Designing an antibody against a cold-shock protein

The target is a cold-shock protein, a small beta-barrel from a family that binds single-stranded nucleic acids.

Target sequence: MATGTVKWFNAEKGFGFIAPDDGSADVFAHYSAIASSGYKSLDENQKVEFEVTQGPKGPQAENIRAL

The binder is an antibody Fv, starting from these chains: VH: QVQLVQSGAEVKKPGSSVKVSCKAFGGSFSSFLFSWVRQAPGQGLEWMGRIDDLFDITNYAQKFQGRVTLIADKSTNTAYMELSSLRSEDTAVYYCAGVLIGSDPKLDEIWGQGTMVTVSS VL: DIQMTQSPSSLSASVGDRVTITCRASQGIYNVLAWYQQKPEKAPKSLIYAASKLQSGVPSRFSGSGSGTDFTLTISSLQPEDFATYYCQQSLNGISTFGGGTKVEIK

A model of the two together, with the target as the first chain:
């Protein structure tokens, strides 16, 4: 379980990036990984908790939650 | 320079199916989120669906549910849209549009040139 | 699916005019609205995302506003190259809908 800050998120395209608090590489965030039943989006500079997995394009987030 | 190149124009009979291809050049196929949009002659834009293959997610407009299938083929860098049970109302230009997954929030779309599908007796 | 009602369906204006185009969503879509420009025989081009943010290379005479259900595209001083049809698009939670389009003709 990692923490970080949303670098940016484009809700129309349904993805963005999270900057991890530990300074590791930016993590890809897809709207489907957002733990919400309603509006699946993130705000720039939002603090989040997430799991990191390795996808074909590098690190990606799962189970993204607002802190 | 990333480009999307679509298959050529098609003439189809009512009741048949069509499969339009959209091949990505200059970038990995896994770097794209693909949408399909059509436009009948003299008409507006109509969103058909989108495939986020990296996440195994496909969404369809309700109007096309059950008639459209979106397919991604990573081995050939090609997305496909298949529309079945064609009717004259399906005569349109069919566009694919892709978003290259990257670090810039402005995320410009890259559009294919369009594929004219004509459905006539 | 969420419906988008766009008005007017067409308009004629002179170079230098302020042009306003509106879209209304059938339910709240927050700010998840884009504006597109399409010229004859061409694929659409994205102008605005997140209701109000300009895409790369889009002239500053274009602006967007609104949130929730009511949205506006404004061209502050219409130019000859702005002859086109304009569409709004909502994209809430991965499902998109276009408005019916507004054809802008320059006299």
């Amino acid at each position: 379980m990692a923490t970080g800050t949303v670098k940016w998120f484009n809700a129309e395209k349904g993805f963005g990036f999270i900057a991890p608090d530990d300074g590791s590489a930016d993590v890809f965030a897809h709207y489907s990984a957002i733990a919400s039943s309603g509006y699946k989006s993130l705000d720039e500079n939002q603090k989040v908790e997430f799991e990191v997995t390795q996808g074909p394009k590098g690190p990606q987030a799962e189970n993204i939650r607002a802190l | 320079q990333v480009q999307l190149v679509q298959s050529g124009a098609e003439v189809k009979k009512p009741g048949s199916s069509v499969k339009v291809s959209c091949k990505a050049f200059g970038g990995s196929f896994s770097s794209f989120l693909f949408s399909w949009v059509r436009q009948a002659p003299g008409q507006g834009l109509e969103w058909m669906g989108r495939i986020d293959d990296l996440f195994d997610i496909t969404n369809y407009a309700q109007k096309f549910q059950g008639r459209v299938t979106l397919i991604a083929d990573k081995s050939t860098n090609t997305a496909y849209m298949e529309l079945s049970s064609l009717r004259s109302e399906d005569t349109a230009v069919y566009y694919c549009a892709g978003v290259l997954i990257g670090s810039d929030p402005k995320l410009d779309e890259i559009w294919g040139q369009g594929t004219m599908v004509t459905v006539s007796s | 699916d969420i419906q988008m009602t766009q008005s007017p369906s067409s308009l004629s204006a002179s170079v230098g005019d302020r042009v306003t185009i509106t879209c209304r969503a059938s339910q709240g879509i927050y700010n998840v609205l884009a504006w597109y420009q399409q010229k004859p025989e061409k694929a659409p081009k994205s102008l605005i995302y997140a209701a109000s943010k300009l895409q790369s290379g889009v002239p500053s005479r274009f602006s967007g506003s609104g949130s929730g259900t009511d949205f506006t595209l404004t061209i502050s001083s219409l130019q000859p190259e702005d002859f086109a049809t304009y569409y709004c698009q909502q994209s809430l939670n991965g499902i998109s809908t276009f408005g019916g389009g507004t054809k802008v003709e320059i006299k």

The site spans an aromatic strand surface (Trp8, Phe15, Phe17, Phe28, His30), a loop carrying Ala11, Glu12 and Lys13, and a flank with Tyr31, Tyr39 and Lys40. Antibody residues are prefixed H: (heavy) or L: (light) and numbered sequentially along each chain; unprefixed residues are the target's. Every structure and change in binding described here is computed, with nothing measured. Each step modifies the best design so far and is compared with it.

1. What happens when two aromatics become serines, in H:F29S + L:Y49S? Prediction: the pair comes out ahead and is kept. Position H:29, in CDR-H1, has no stable target contact either way. Framework residue L:Tyr49 grazes Asn10 and Glu12, and serine grazes only Glu12. Elsewhere, H:Ser103 gains packing on Phe17 while H:Leu33 leaves Phe15, so any benefit may be indirect.

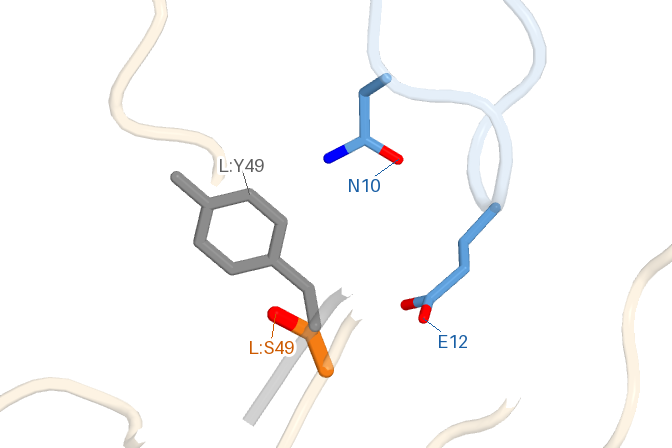
L:Y49S beside Asn10 and Glu12, with the old side chain gray, the new one orange and target residues blue. The close-ups each come from a single predicted structure, whose polar contacts are dashed; the description keeps to bonds found in a majority of the models.

2. How do the polar replacements H:F55Q + H:P105E fare? Prediction: they are computed to be favorable and carry forward. In CDR-H2, H:Gln55 keeps phenylalanine's packing on Phe28 and Gln60, gives up His30 and adds a hydrogen bond to Gln60. In CDR-H3, H:Glu105 lies against Trp8, as proline did. Both positions apparently accept a polar group while still packing, though their contributions cannot be separated.

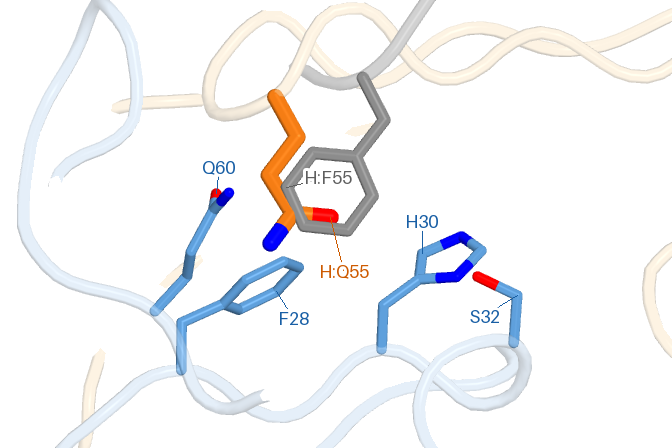
H:F55Q with the target's Phe28, His30, Ser32 and Gln60.

3. What follows from H:E105I + L:Y30H? Prediction: the design ranks worse and is set aside. H:Ile105 still packs on Trp8, and L:His30 in CDR-L1 still meets Tyr39. However, the neighboring H:Asp104 loses its salt bridge to Lys7. That loss, or the smaller ring against Tyr39, could account for the decline.

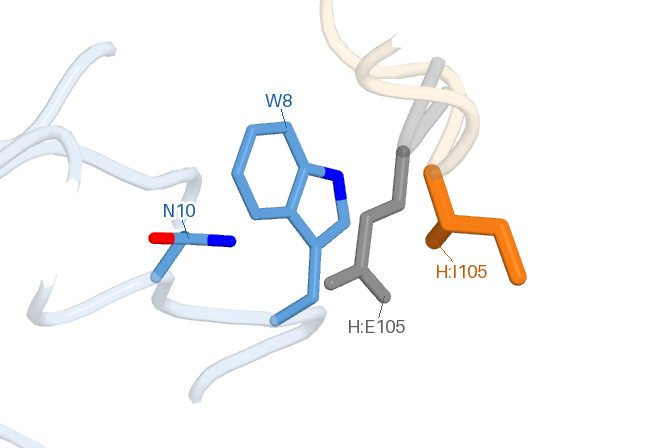
H:E105I with the target's Trp8 and Asn10.

4. What do two positive charges, L:L33R + L:G94K, do? Prediction: the ranking is essentially unchanged, and neither is adopted. L:Arg33 only brushes Glu12, like the leucine before it. In CDR-L3, where glycine hardly reached Tyr31, L:Lys94 packs on that ring and hydrogen-bonds to the Ala11 backbone. Lost heavy-chain packing on Phe15, Phe28 and Gln60 may offset these gains.

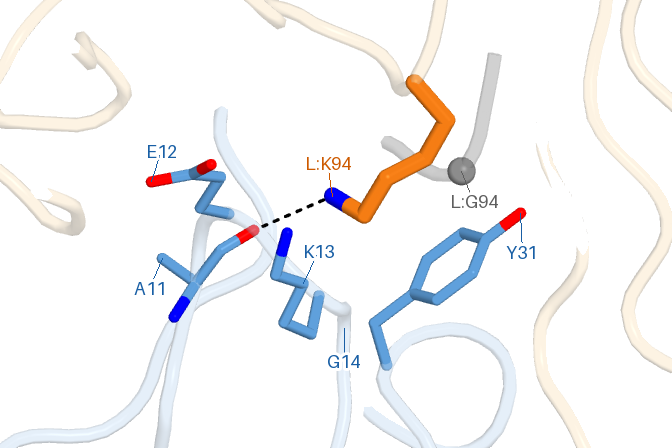
L:G94K with the target's Ala11 to Gly14 and Tyr31.

5. How does H:I57T + H:S103T + L:S91R compare? Prediction: it scores far below the best design so far and is dropped. Beforehand, H:Ile57 packs on His30, L:Ser91 on Glu12, and H:Ser103 on Phe17 and Asp26, with its backbone bonded to Lys7 and Trp8. The variant cannot be placed reliably on the target. Crowding at either serine site is plausible, but there are no new contacts to judge by.

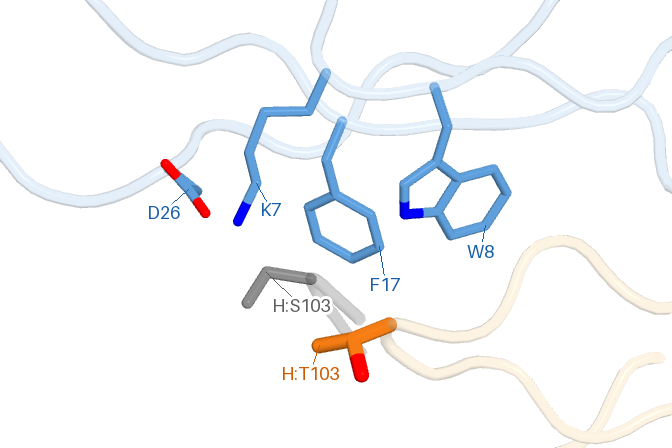
H:S103T with the target's Lys7, Trp8, Phe17 and Asp26.

6. What comes of H:L107Q + L:Y30L? Prediction: the pair is expected to reduce affinity sharply and is discarded. In CDR-H3, H:Gln107 retains leucine's contacts with Trp8 and Phe15 but loses Asn10, and its amide may suit those rings poorly. L:Leu30 meets Tyr39 without an aromatic ring of its own. The Lys7 salt bridge also disappears, and H:Glu105 approaches the like-charged Glu44.

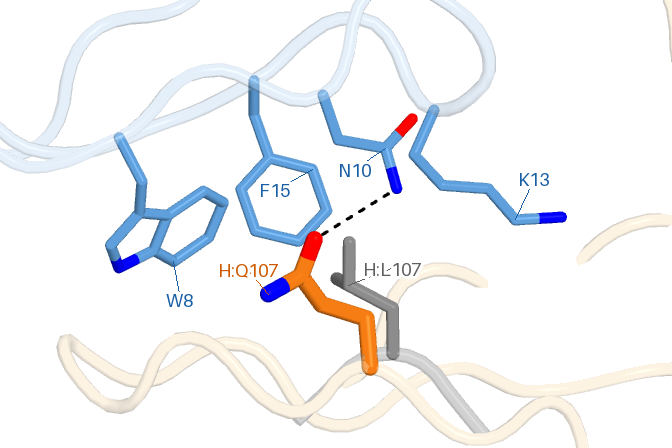
H:L107Q with the target's Trp8, Asn10, Lys13 and Phe15.

7. Where does H:R50A + H:D56N + H:L107S land? Prediction: it comes out far behind and is not kept. Alanine at H:50 in CDR-H2 removes arginine's hydrogen bond to the Lys13 backbone. H:Ser107 gives up leucine's packing on Trp8, Asn10 and Phe15, and H:Glu105 also leaves Trp8. Position H:56 makes no lasting contact in either form, so the two shortened side chains are the likelier causes.

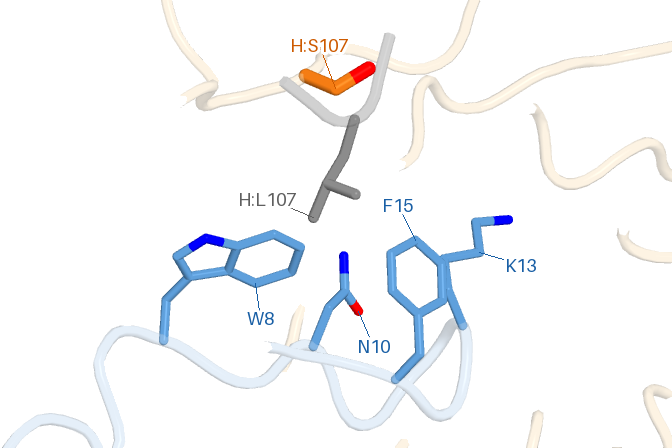
H:L107S with the target's Trp8, Asn10, Lys13 and Phe15.

8. What is the effect of three larger side chains, H:L33F + H:V99Q + L:G94Y? Prediction: together they are expected to enhance affinity, and all are retained. In CDR-H1, leucine touched Lys13 and Phe15, whereas H:Phe33 reaches Phe15, Phe28 and His30. H:Gln99 in CDR-H3 preserves valine's packing on Lys13 and Phe15. Replacing a nearly idle glycine, L:Tyr94 packs on Lys13, Gly14 and Tyr31 and hydrogen-bonds to the Lys40 backbone. H:Arg50 also gains a bond to the Glu12 backbone. The new rings probably fill available space, though no swap is tested alone.

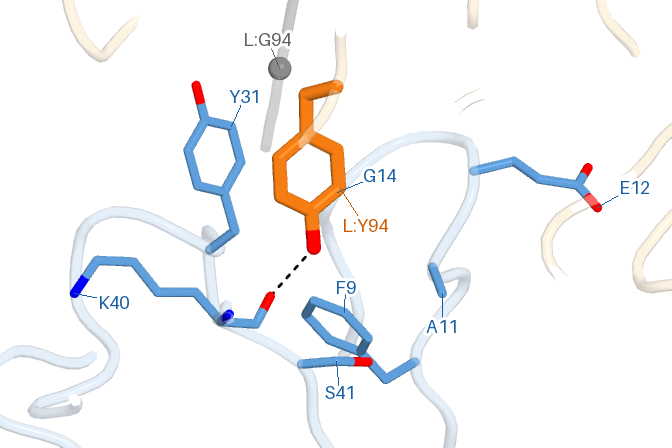
L:G94Y with target residues including Gly14, Tyr31 and Lys40.

9. How does the interface respond to H:D52N + L:N31Y + L:A34G? Prediction: the change is computed to be strongly unfavorable and is rejected. H:Asp52 in CDR-H2 packs against and hydrogen-bonds to His30, which asparagine scarcely touches. In CDR-L1, L:Tyr31 trades a glancing Glu12 contact for packing on Ala11, while position L:34 stays marginal. A carboxylate may be the better partner for histidine, although the light-chain swaps could also contribute.

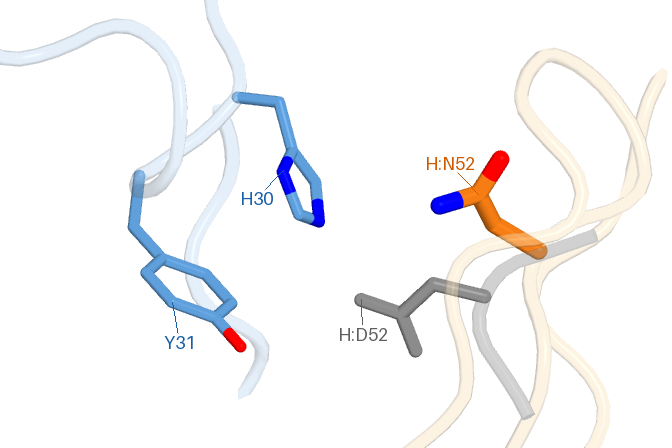
H:D52N with the target's His30 and Tyr31.

10. What about H:N59W + L:N93R? Prediction: this design ranks much worse and goes no further. H:Trp59 in CDR-H2 keeps asparagine's hydrogen bond to Tyr31 and adds packing, while L:Arg93 in CDR-L3 maintains contact with Tyr39. Elsewhere, H:Gln55 loses a hydrogen bond to His30 and L:Tyr94 leaves Lys13. The added bulk may disturb its neighbors, but the contacts hardly explain so large a drop.

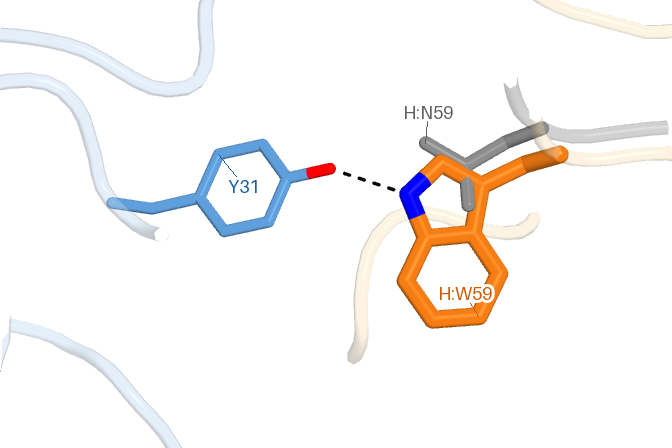
H:N59W with the target's Tyr31.

11. What results from H:L54E + L:Y94H? Prediction: the design scores about level and is not taken up. H:Glu54 in CDR-H2 packs on Pro56, where leucine had no consistent contact. Of tyrosine's partners, L:His94 keeps only Tyr31, and the salt bridge from H:Glu109 to Lys13 goes too. New H:Glu105 bonds to Asn10 and Lys13 may compensate, so tyrosine's wider reach does not appear indispensable.

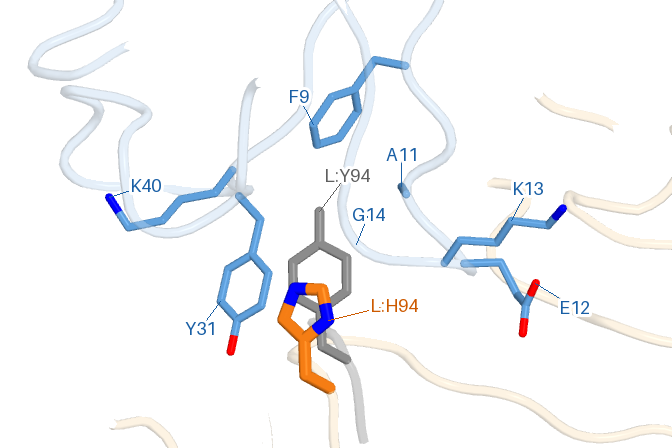
L:Y94H with target residues including Lys13, Gly14, Tyr31 and Lys40.

12. How does H:F33I + H:Q99Y + H:D104S turn out? Prediction: it comes out behind and is left aside. H:Ile33 touches Lys13 and Phe15 but misses Phe28 and His30, while H:Tyr99 repeats glutamine's contacts. Where aspartate merely skimmed Trp8, H:Ser104 hydrogen-bonds to Trp8 and Asp26 and packs on Phe17. Those gains may not repay the weakened hold on His30, which also loses H:Asp52 packing and the H:Gln55 bond.

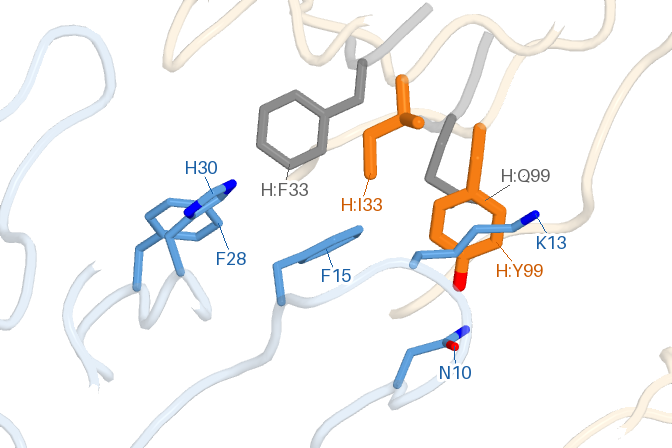
H:F33I + H:Q99Y with target residues including Lys13, Phe15, Phe28 and His30.

13. What does L:V32R + L:Y94I bring? Prediction: the pair is computed to be unfavorable and is not adopted. L:Arg32 in CDR-L1 keeps valine's packing on Ala11 and Glu12 and adds packing and a hydrogen bond with Tyr39. L:Ile94 holds only Tyr31, and H:Arg50 loses its Glu12 bond. Histidine showed the same two losses in a level design, so isoleucine's branched shape or the arginine may matter.

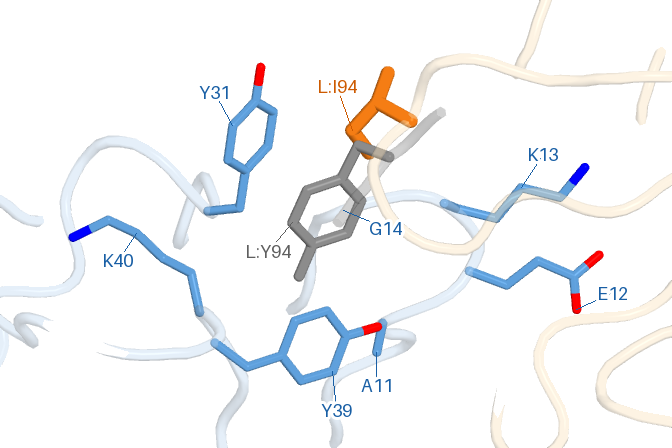
L:Y94I with target residues including Lys13, Gly14, Tyr31 and Lys40.

14. Where does L:S91R + L:Y94L rank? Prediction: it falls far behind and is discarded. L:Arg91 in CDR-L3 keeps serine's packing on Glu12 and bonds to its backbone, while H:Arg50 loses that same partner. L:Leu94 touches Gly14 and Tyr31 but not Lys13 or Lys40, and H:Phe33 leaves His30. Both designs containing L:S91R drop steeply, suggesting limited room there, though other swaps accompany it each time.

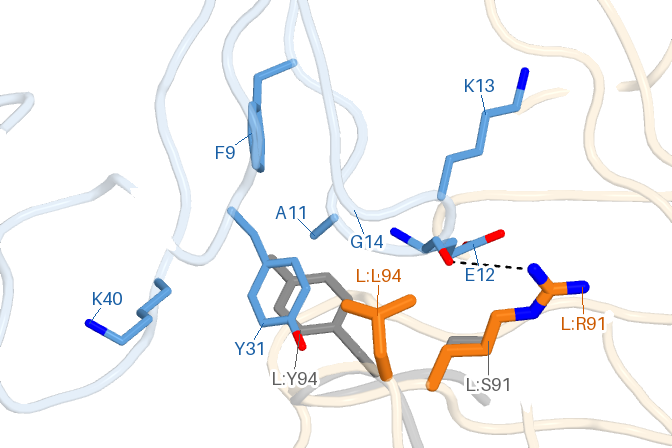
L:Y94L + L:S91R with target residues including Glu12, Gly14, Tyr31 and Lys40.

15. What happens with H:Q55E + L:S49T? Prediction: the design ranks about the same, and the swaps are not kept. H:Glu55 still packs on His30 but hydrogen-bonds to Gln60 instead. L:Thr49 turns serine's faint Glu12 contact into packing. These similarly shaped replacements seem to be tolerated without adding anything.

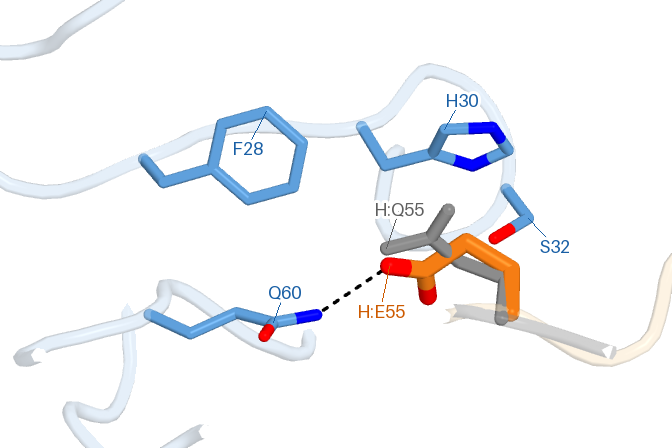
H:Q55E with the target's Phe28, His30, Ser32 and Gln60.

The overall best is the design from step 8, carrying H:F29S + H:L33F + H:F55Q + H:V99Q + H:P105E + L:Y49S + L:G94Y. It ranks far above the start in the prediction, with a confidently modelled interface.

Its sequences: VH: QVQLVQSGAEVKKPGSSVKVSCKAFGGSSSSFFFSWVRQAPGQGLEWMGRIDDLQDITNYAQKFQGRVTLIADKSTNTAYMELSSLRSEDTAVYYCAGQLIGSDEKLDEIWGQGTMVTVSS VL: DIQMTQSPSSLSASVGDRVTITCRASQGIYNVLAWYQQKPEKAPKSLISAASKLQSGVPSRFSGSGSGTDFTLTISSLQPEDFATYYCQQSLNYISTFGGGTKVEIK

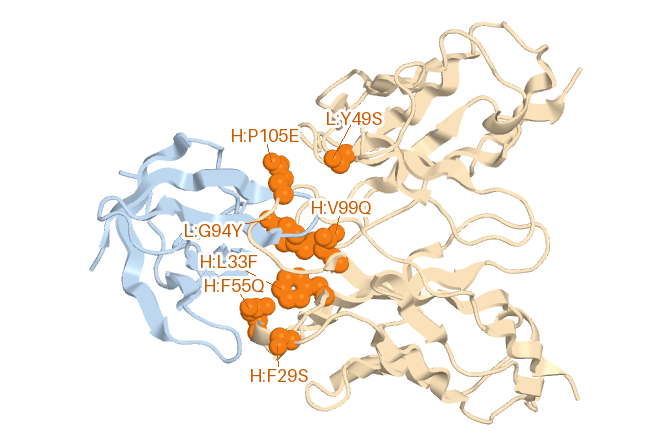
The final complex, with the target pale blue, the binder pale orange and side chains that differ from the start as orange spheres.

What does this target want? Since every step combines swaps, each preference is an inference. On the aromatic surface, the predictions favor phenylalanine at H:33 against Phe15, Phe28 and His30, supported by H:Ile101 on Phe28, H:Ser103 on Phe17 and H:Glu105 on Trp8. At His30 they favor aspartate at H:52, with glutamine or glutamate at H:55. The Glu12 and Lys13 loop is held by backbone bonds from H:Arg50, packing from H:Gln99 and a salt bridge from H:Glu109. On the flank, they favor tyrosine at L:30 against Tyr39, and tyrosine or possibly histidine at L:94 against Tyr31.

The predictions argue against shortening H:Arg50, making H:Leu107 polar (although it lacks a steady contact in the final model), putting aliphatic side chains at L:94, and adding bulk at H:59, L:91 or L:93. A new contact is no guarantee of better predicted binding, particularly when existing contacts with His30 or the Glu12 and Lys13 loop give way.